# Shaping a minibinder against NusG

## The starting interface

The target was the transcription antiterminator NusG from Hyphomicrobiales, and the starting design was a helical minibinder of 67 residues.

Target sequence: MQSVNRPSFRNGMTAKQGERWYVVQTLARREAGVLLQLQAQRFRAFLPRMTRTVRHARKLRNAPAAVFPGYLFVTLDLQRERWRSINGTYGAAGLIMGAELPLPVPRGVVETLLDYVDESGMCRFDRDLVEGQSVRVMAGPFANAIGRLVRLDGNGRVRVLLDIMGGEVPANLARSALQAV

Starting design: DLEEDMKELAESIKNGKISEKALRLLLKLIALAIYGPESVDYFREKAKKGDPEEILEELIEEYEKKK

All structures and effects on binding reported here were computed, and none was measured.

The binder laid its second helix across a largely hydrophobic face of NusG, from target I96 and L103, past V23, F68, Y71 and F73, to P106, V109 and T112. On its first helix, E4 and D5 formed salt bridges with target R107, and D5 also paired with target R20. At the other end, binder P37 rested on target Y116 and F125. Each design was made from, and compared with, the best one so far, called the parent sequence.

## The second helix

The first design, L29Y, replaced a binder leucine that lay against target F68 and F73. The change was predicted to decrease affinity sharply, and it was discarded. No reliable pose emerged, so one can only infer that a hydroxyl-bearing ring sat poorly among these nonpolar side chains.

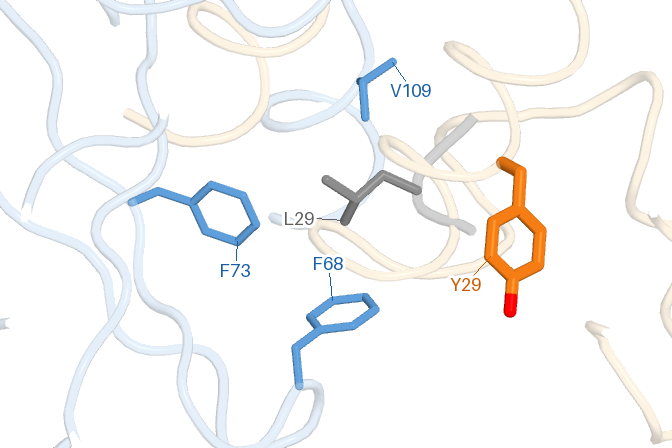
L29Y laid onto the parent's pose near target F68, F73 and V109, with the old side chain gray, the new one orange and target residues blue. Dashes in these pictures mark polar contacts in a single prediction; only those that persist from model to model count as bonds in the text.

A33S altered an alanine touching target V109 and T112. After this edit the binder was predicted to bind tighter, and it became the parent sequence. Serine kept the same partners, so the contacts did not explain the gain, although a small polar group may suit the neighboring threonine.

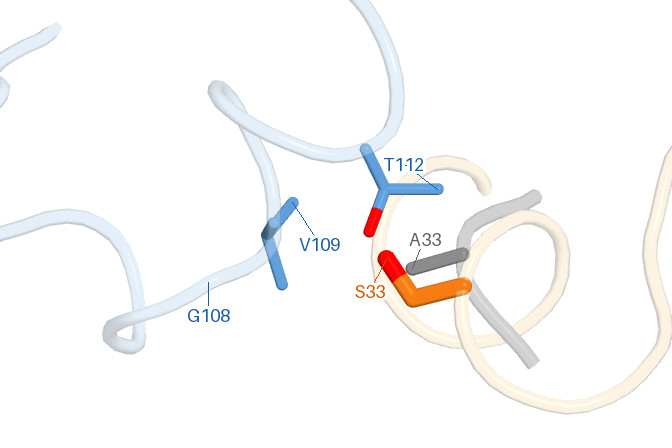
A33S beside target G108, V109 and T112.

L25P/L32F changed two leucines, the first against target V23, F68 and Y71 and the second against target Y116. The pair was predicted to improve binding and was carried forward. In a shifted pose, P25 met target Y71 and I96, while F32 reached target F68, L113, Y116 and F125. Binder L9 gained target P106, whereas binder A22 and L29 left target I96 and V109, respectively. The larger ring plausibly filled a hydrophobic hollow, but the two edits' contributions could not be separated.

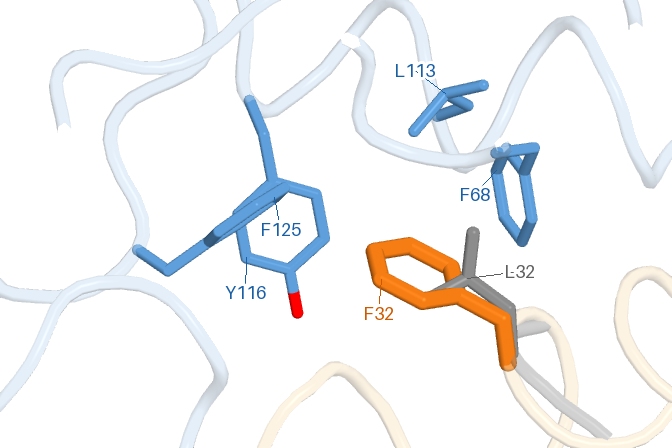
L32F among target F68, L113, Y116 and F125, with the old binder laid onto the new pose.

In L2F/S33V, the leucine had only grazed target P106, R107 and V109, and the serine had rested on target V109 and T112. Engineered into the parent sequence, these edits greatly loosened predicted binding and were dropped. F2 settled onto the residues leucine had grazed and V33 kept serine's partners, but binder L9 lost target L103 and P106. Added bulk at either site may have pushed the first helix away.

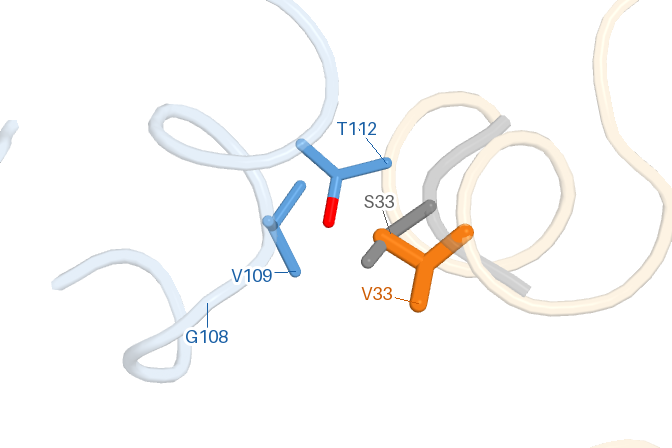
S33V beside target G108, V109 and T112.

L26V/L29N replaced the leucine on target L103 and the one on target F68 and F73. This variant's modelled hold on the target was far weaker, and it was set aside. Its pose was uncertain. Shortening one hydrophobic side chain and making another polar presumably eroded the center of the interface.

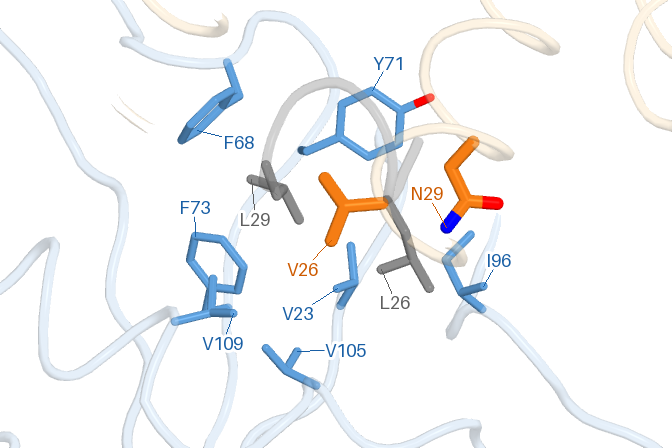
L26V/L29N near target V23, F68, Y71, F73, I96, V105 and V109.

## The loop and the flanks of the second helix

I18G/S33G removed the side chains of a loop isoleucine on target L103 and the serine on target V109 and T112. Predicted affinity fell steeply, and the parent sequence stood. G18 made no lasting contact, and G33 only brushed serine's partners. As the pose moved, binder L29 picked up target V105 and V109, but the binder's E4 salt bridge and its L9 contact with target P106 disappeared. Lost packing and a more flexible backbone were both plausible causes.

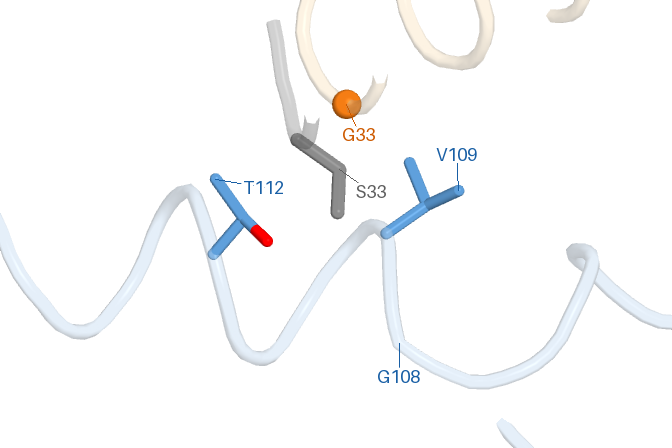
S33G beside target G108, V109 and T112.

E4Y/A22I changed the glutamate paired with target R107 and an alanine just within reach of target I96, M97 and L103. Afterward the binder was expected to bind much more loosely, so neither edit was kept. I22 packed against target I96, but Y4 found no stable partner and binder L9 left target P106. The new hydrophobic contact may not have repaid the lost charge pair, or may itself have crowded the interface.

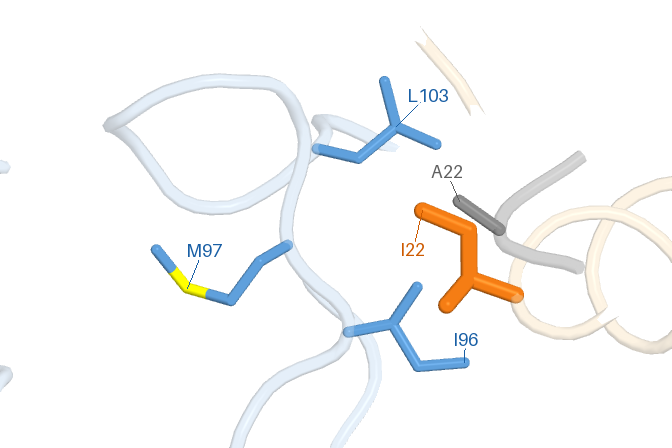
A22I near target I96, M97 and L103.

I18V/I30R replaced the isoleucines on target L103 and P106, respectively. The combination was predicted to impair binding severely and was discarded. No dependable pose was obtained. A long, charged arginine in a nonpolar contact was one likely cause, though the shorter valine could also have contributed.

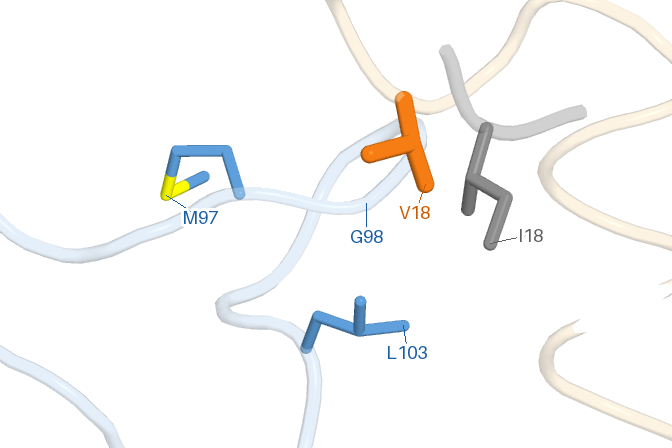
I18V near target M97, G98 and L103.

I30V/D41Q trimmed the isoleucine on target P106 and replaced an aspartate that scarcely reached target N155. These edits were predicted to loosen binding greatly and were not retained. V30 still met target P106, while Q41 had no consistent contact. The binder again lost its E4 salt bridge and its L9 contact with target P106, suggesting that one or both edits unsettled the first helix.

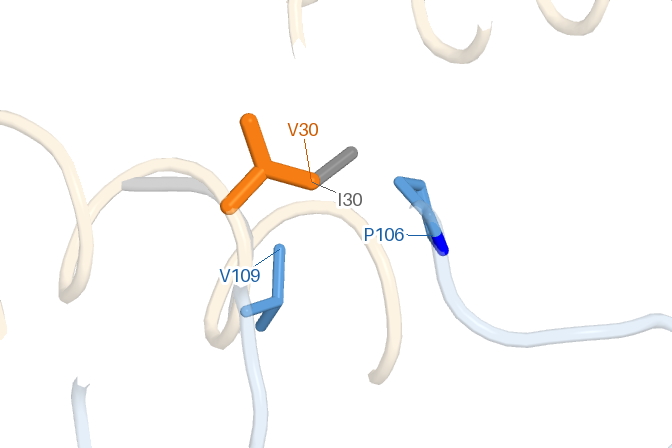
I30V beside target P106 and V109.

## The aromatic patch and the loop

L29F returned to the leucine on target F68 and F73. In this variant the computed hold on the target was stronger, and it became the parent sequence. F29 kept both partners and added target V23 and Y71, while binder K28 also came to rest on target Y71. A wholly nonpolar ring apparently covered this patch more fully than leucine had.

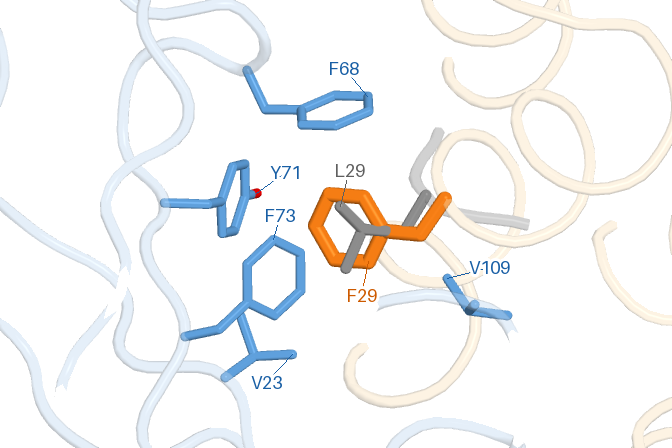
L29F among target V23, F68, Y71, F73 and V109.

F29N/L59V replaced that phenylalanine, along with a fourth-helix leucine that had no regular contact with NusG. The change was predicted to decrease affinity drastically and was dropped. As in the earlier design containing N29, no trustworthy pose resulted. A small polar amide was probably a poor match for the patch, although neither design tested it alone.

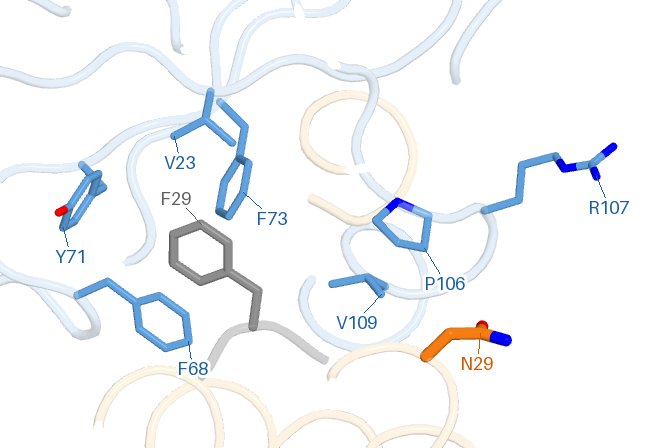
F29N laid onto the parent's pose near target V23, F68, Y71, F73, P106, R107 and V109.

K17F/F29Y altered a loop lysine that skimmed target A99 and the ring on target V23, F68, Y71 and F73. With these edits the binder was expected to bind far more loosely, and the parent sequence remained. Both new residues kept the old contacts, but the binder's E4 salt bridge was lost. The extra hydroxyl and the removal of a charge from the loop could each have contributed.

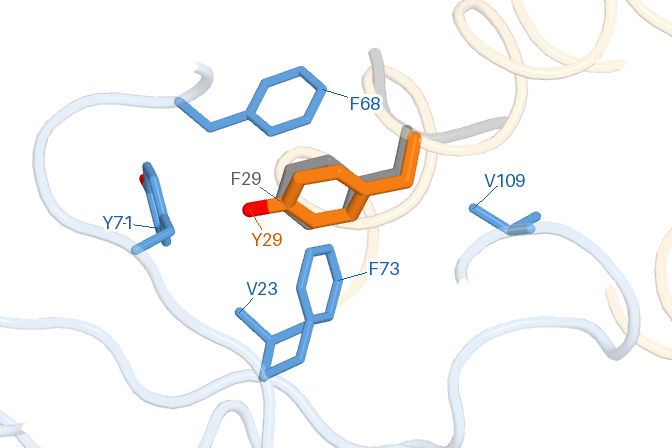
F29Y among target V23, F68, Y71, F73 and V109.

K17Y changed only the lysine near target A99. It impaired computed binding and was not kept. Tyrosine came no closer to a firm contact, and binder E4 again parted from target R107. A ring seemed to gain nothing here, though the contacts did not explain the distant loss.

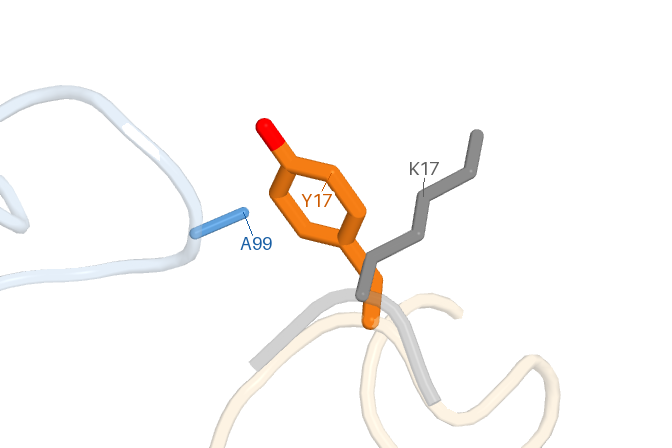
K17Y near target A99.

F29Y was then made alone, at the ring touching target V23, F68, Y71 and F73. Introduced into the parent sequence, it loosened predicted binding and was discarded. Y29 lost target Y71 but kept the other partners. Because the residues differ only by a hydroxyl, the result suggested that the site lacked room or a hydrogen-bonding partner for that group, consistent with L29Y.

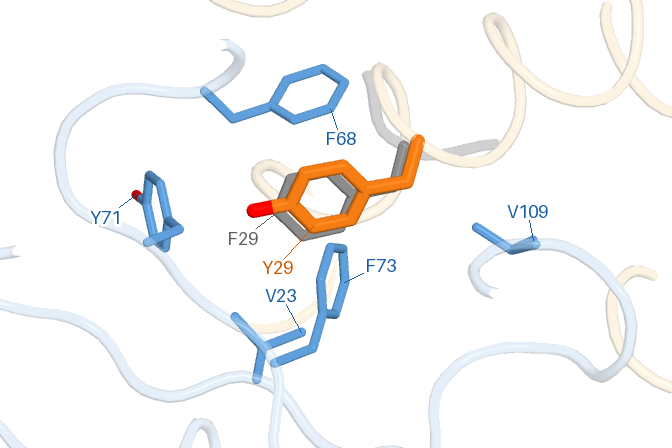
F29Y as a single edit, with target V23, F68, Y71, F73 and V109.

## Position 32 and the periphery

F32A removed the ring lying among target F68, T112, L113, Y116 and F125. The variant's modelled hold was much weaker, and it was dropped. Alanine touched only target F68, the pose shifted, and the binder lost its E4 salt bridge and its L9 contacts with target L103 and P106. The ring therefore appeared to anchor the binder as a whole.

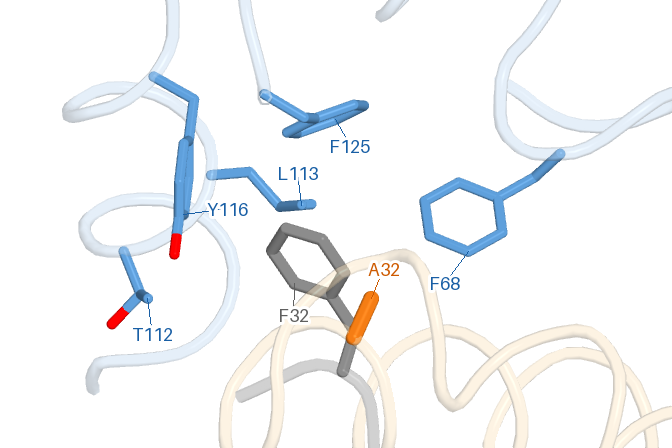
F32A among target F68, T112, L113, Y116 and F125.

E38P/R44H changed a glutamate against target S176 and an arginine at the fringe of target V67, F68 and P69. Predicted affinity was essentially unaltered, and the parent sequence was retained. P38 met target L178 and Q179, while H44 made no persistent contact. This edge seemed tolerant, unless opposing effects had cancelled.

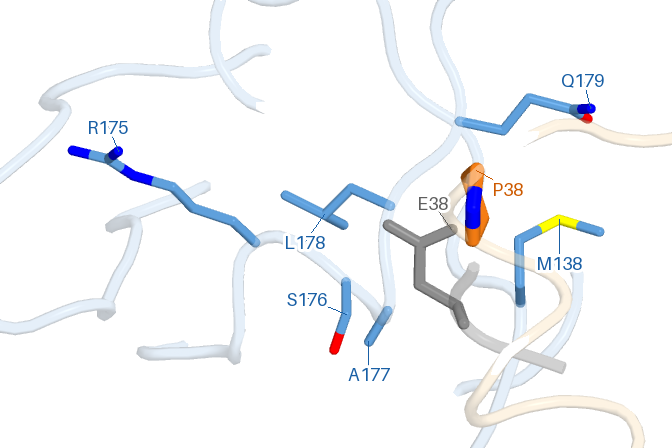
E38P near target M138, R175, S176, A177, L178 and Q179.

F32I/K66H replaced the ring among target F68, T112, L113, Y116 and F125 and a fourth-helix lysine with no stable target contact. The binder was then predicted to bind much more loosely, and the design was set aside. I32 reached only target F68 and L113, H66 stayed unengaged, and the binder lost its E4 salt bridge and its L9 contact with target L103. In light of F32A, the smaller side chain at position 32 was the likelier cause.

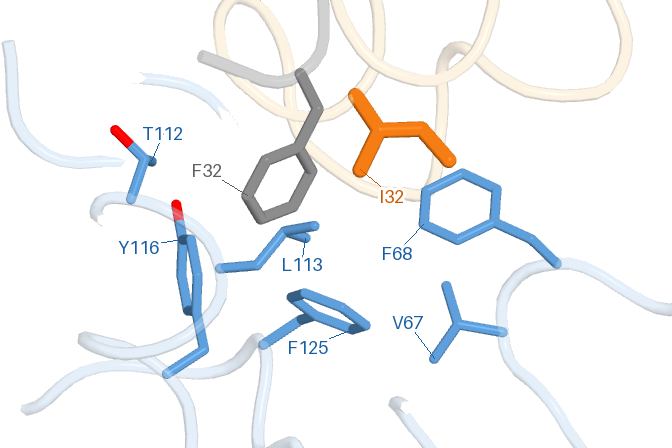
F32I among target V67, F68, T112, L113, Y116 and F125.

K28V/K66Q exchanged the lysine lying on target F68 and Y71, together with the unengaged K66. The pair was expected to improve binding and was carried forward. V28 touched only target F68, Q66 remained free of steady contacts, and binder S33 firmed up against target T112. A compact nonpolar residue may have suited this aromatic rim better than a flexible, charged one, but neither edit was tested alone.

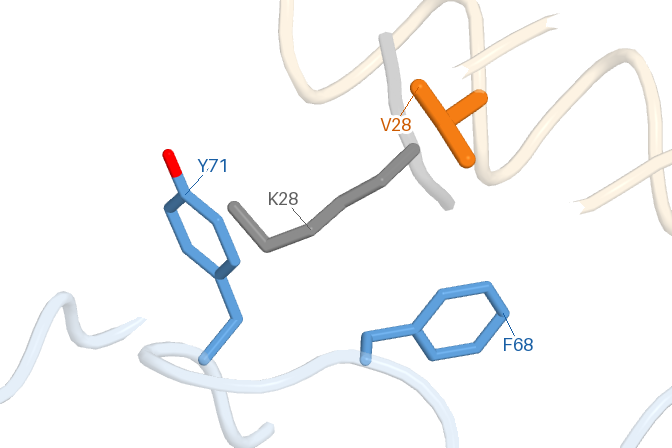
K28V beside target F68 and Y71.

## What NusG wants from a binder

The best design carried L25P/K28V/L29F/L32F/A33S/K66Q. It had a confidently modelled interface and was predicted to bind far better than the starting design.

Final design: DLEEDMKELAESIKNGKISEKALRPLLVFIAFSIYGPESVDYFREKAKKGDPEEILEELIEEYEKQK

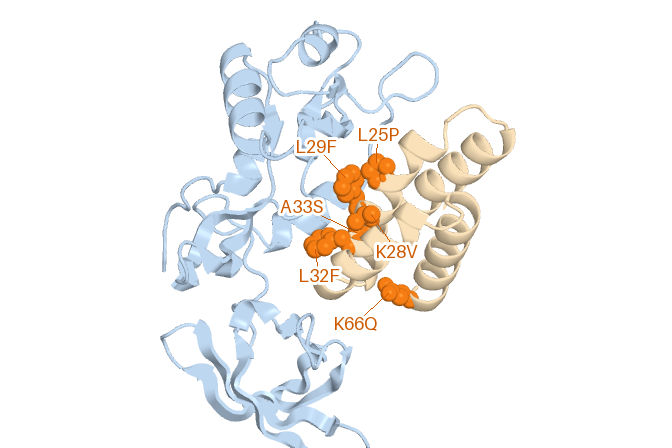
The final complex, with the target pale blue, the binder pale orange and side chains that differ from the start shown as orange spheres.

The predictions favored an interface carried by two phenylalanines on the binder's second helix: F29 against target V23, F68, Y71 and F73, and F32 against target F68, T112, L113, Y116 and F125. They also favored serine over alanine at position 33, beside target V109 and T112. P25 and V28 suited the rim, although each arrived with another edit.

Around this center, the favored designs kept nonpolar side chains at binder positions 9, 18, 26 and 30, covering target L103 and P106, and acidic residues at positions 4 and 5, facing target R107 and R20. Loss of the E4 salt bridge or of L9 packing often accompanied weaker predicted binding, even when the edit lay elsewhere.

The predictions disfavored tyrosine at positions 17 and 29 and alanine at position 32. On the less direct evidence of paired edits, they also argued against asparagine at 29, isoleucine at 32, valine or glycine at 33, and shortening or charging the side chains that covered target L103 and P106.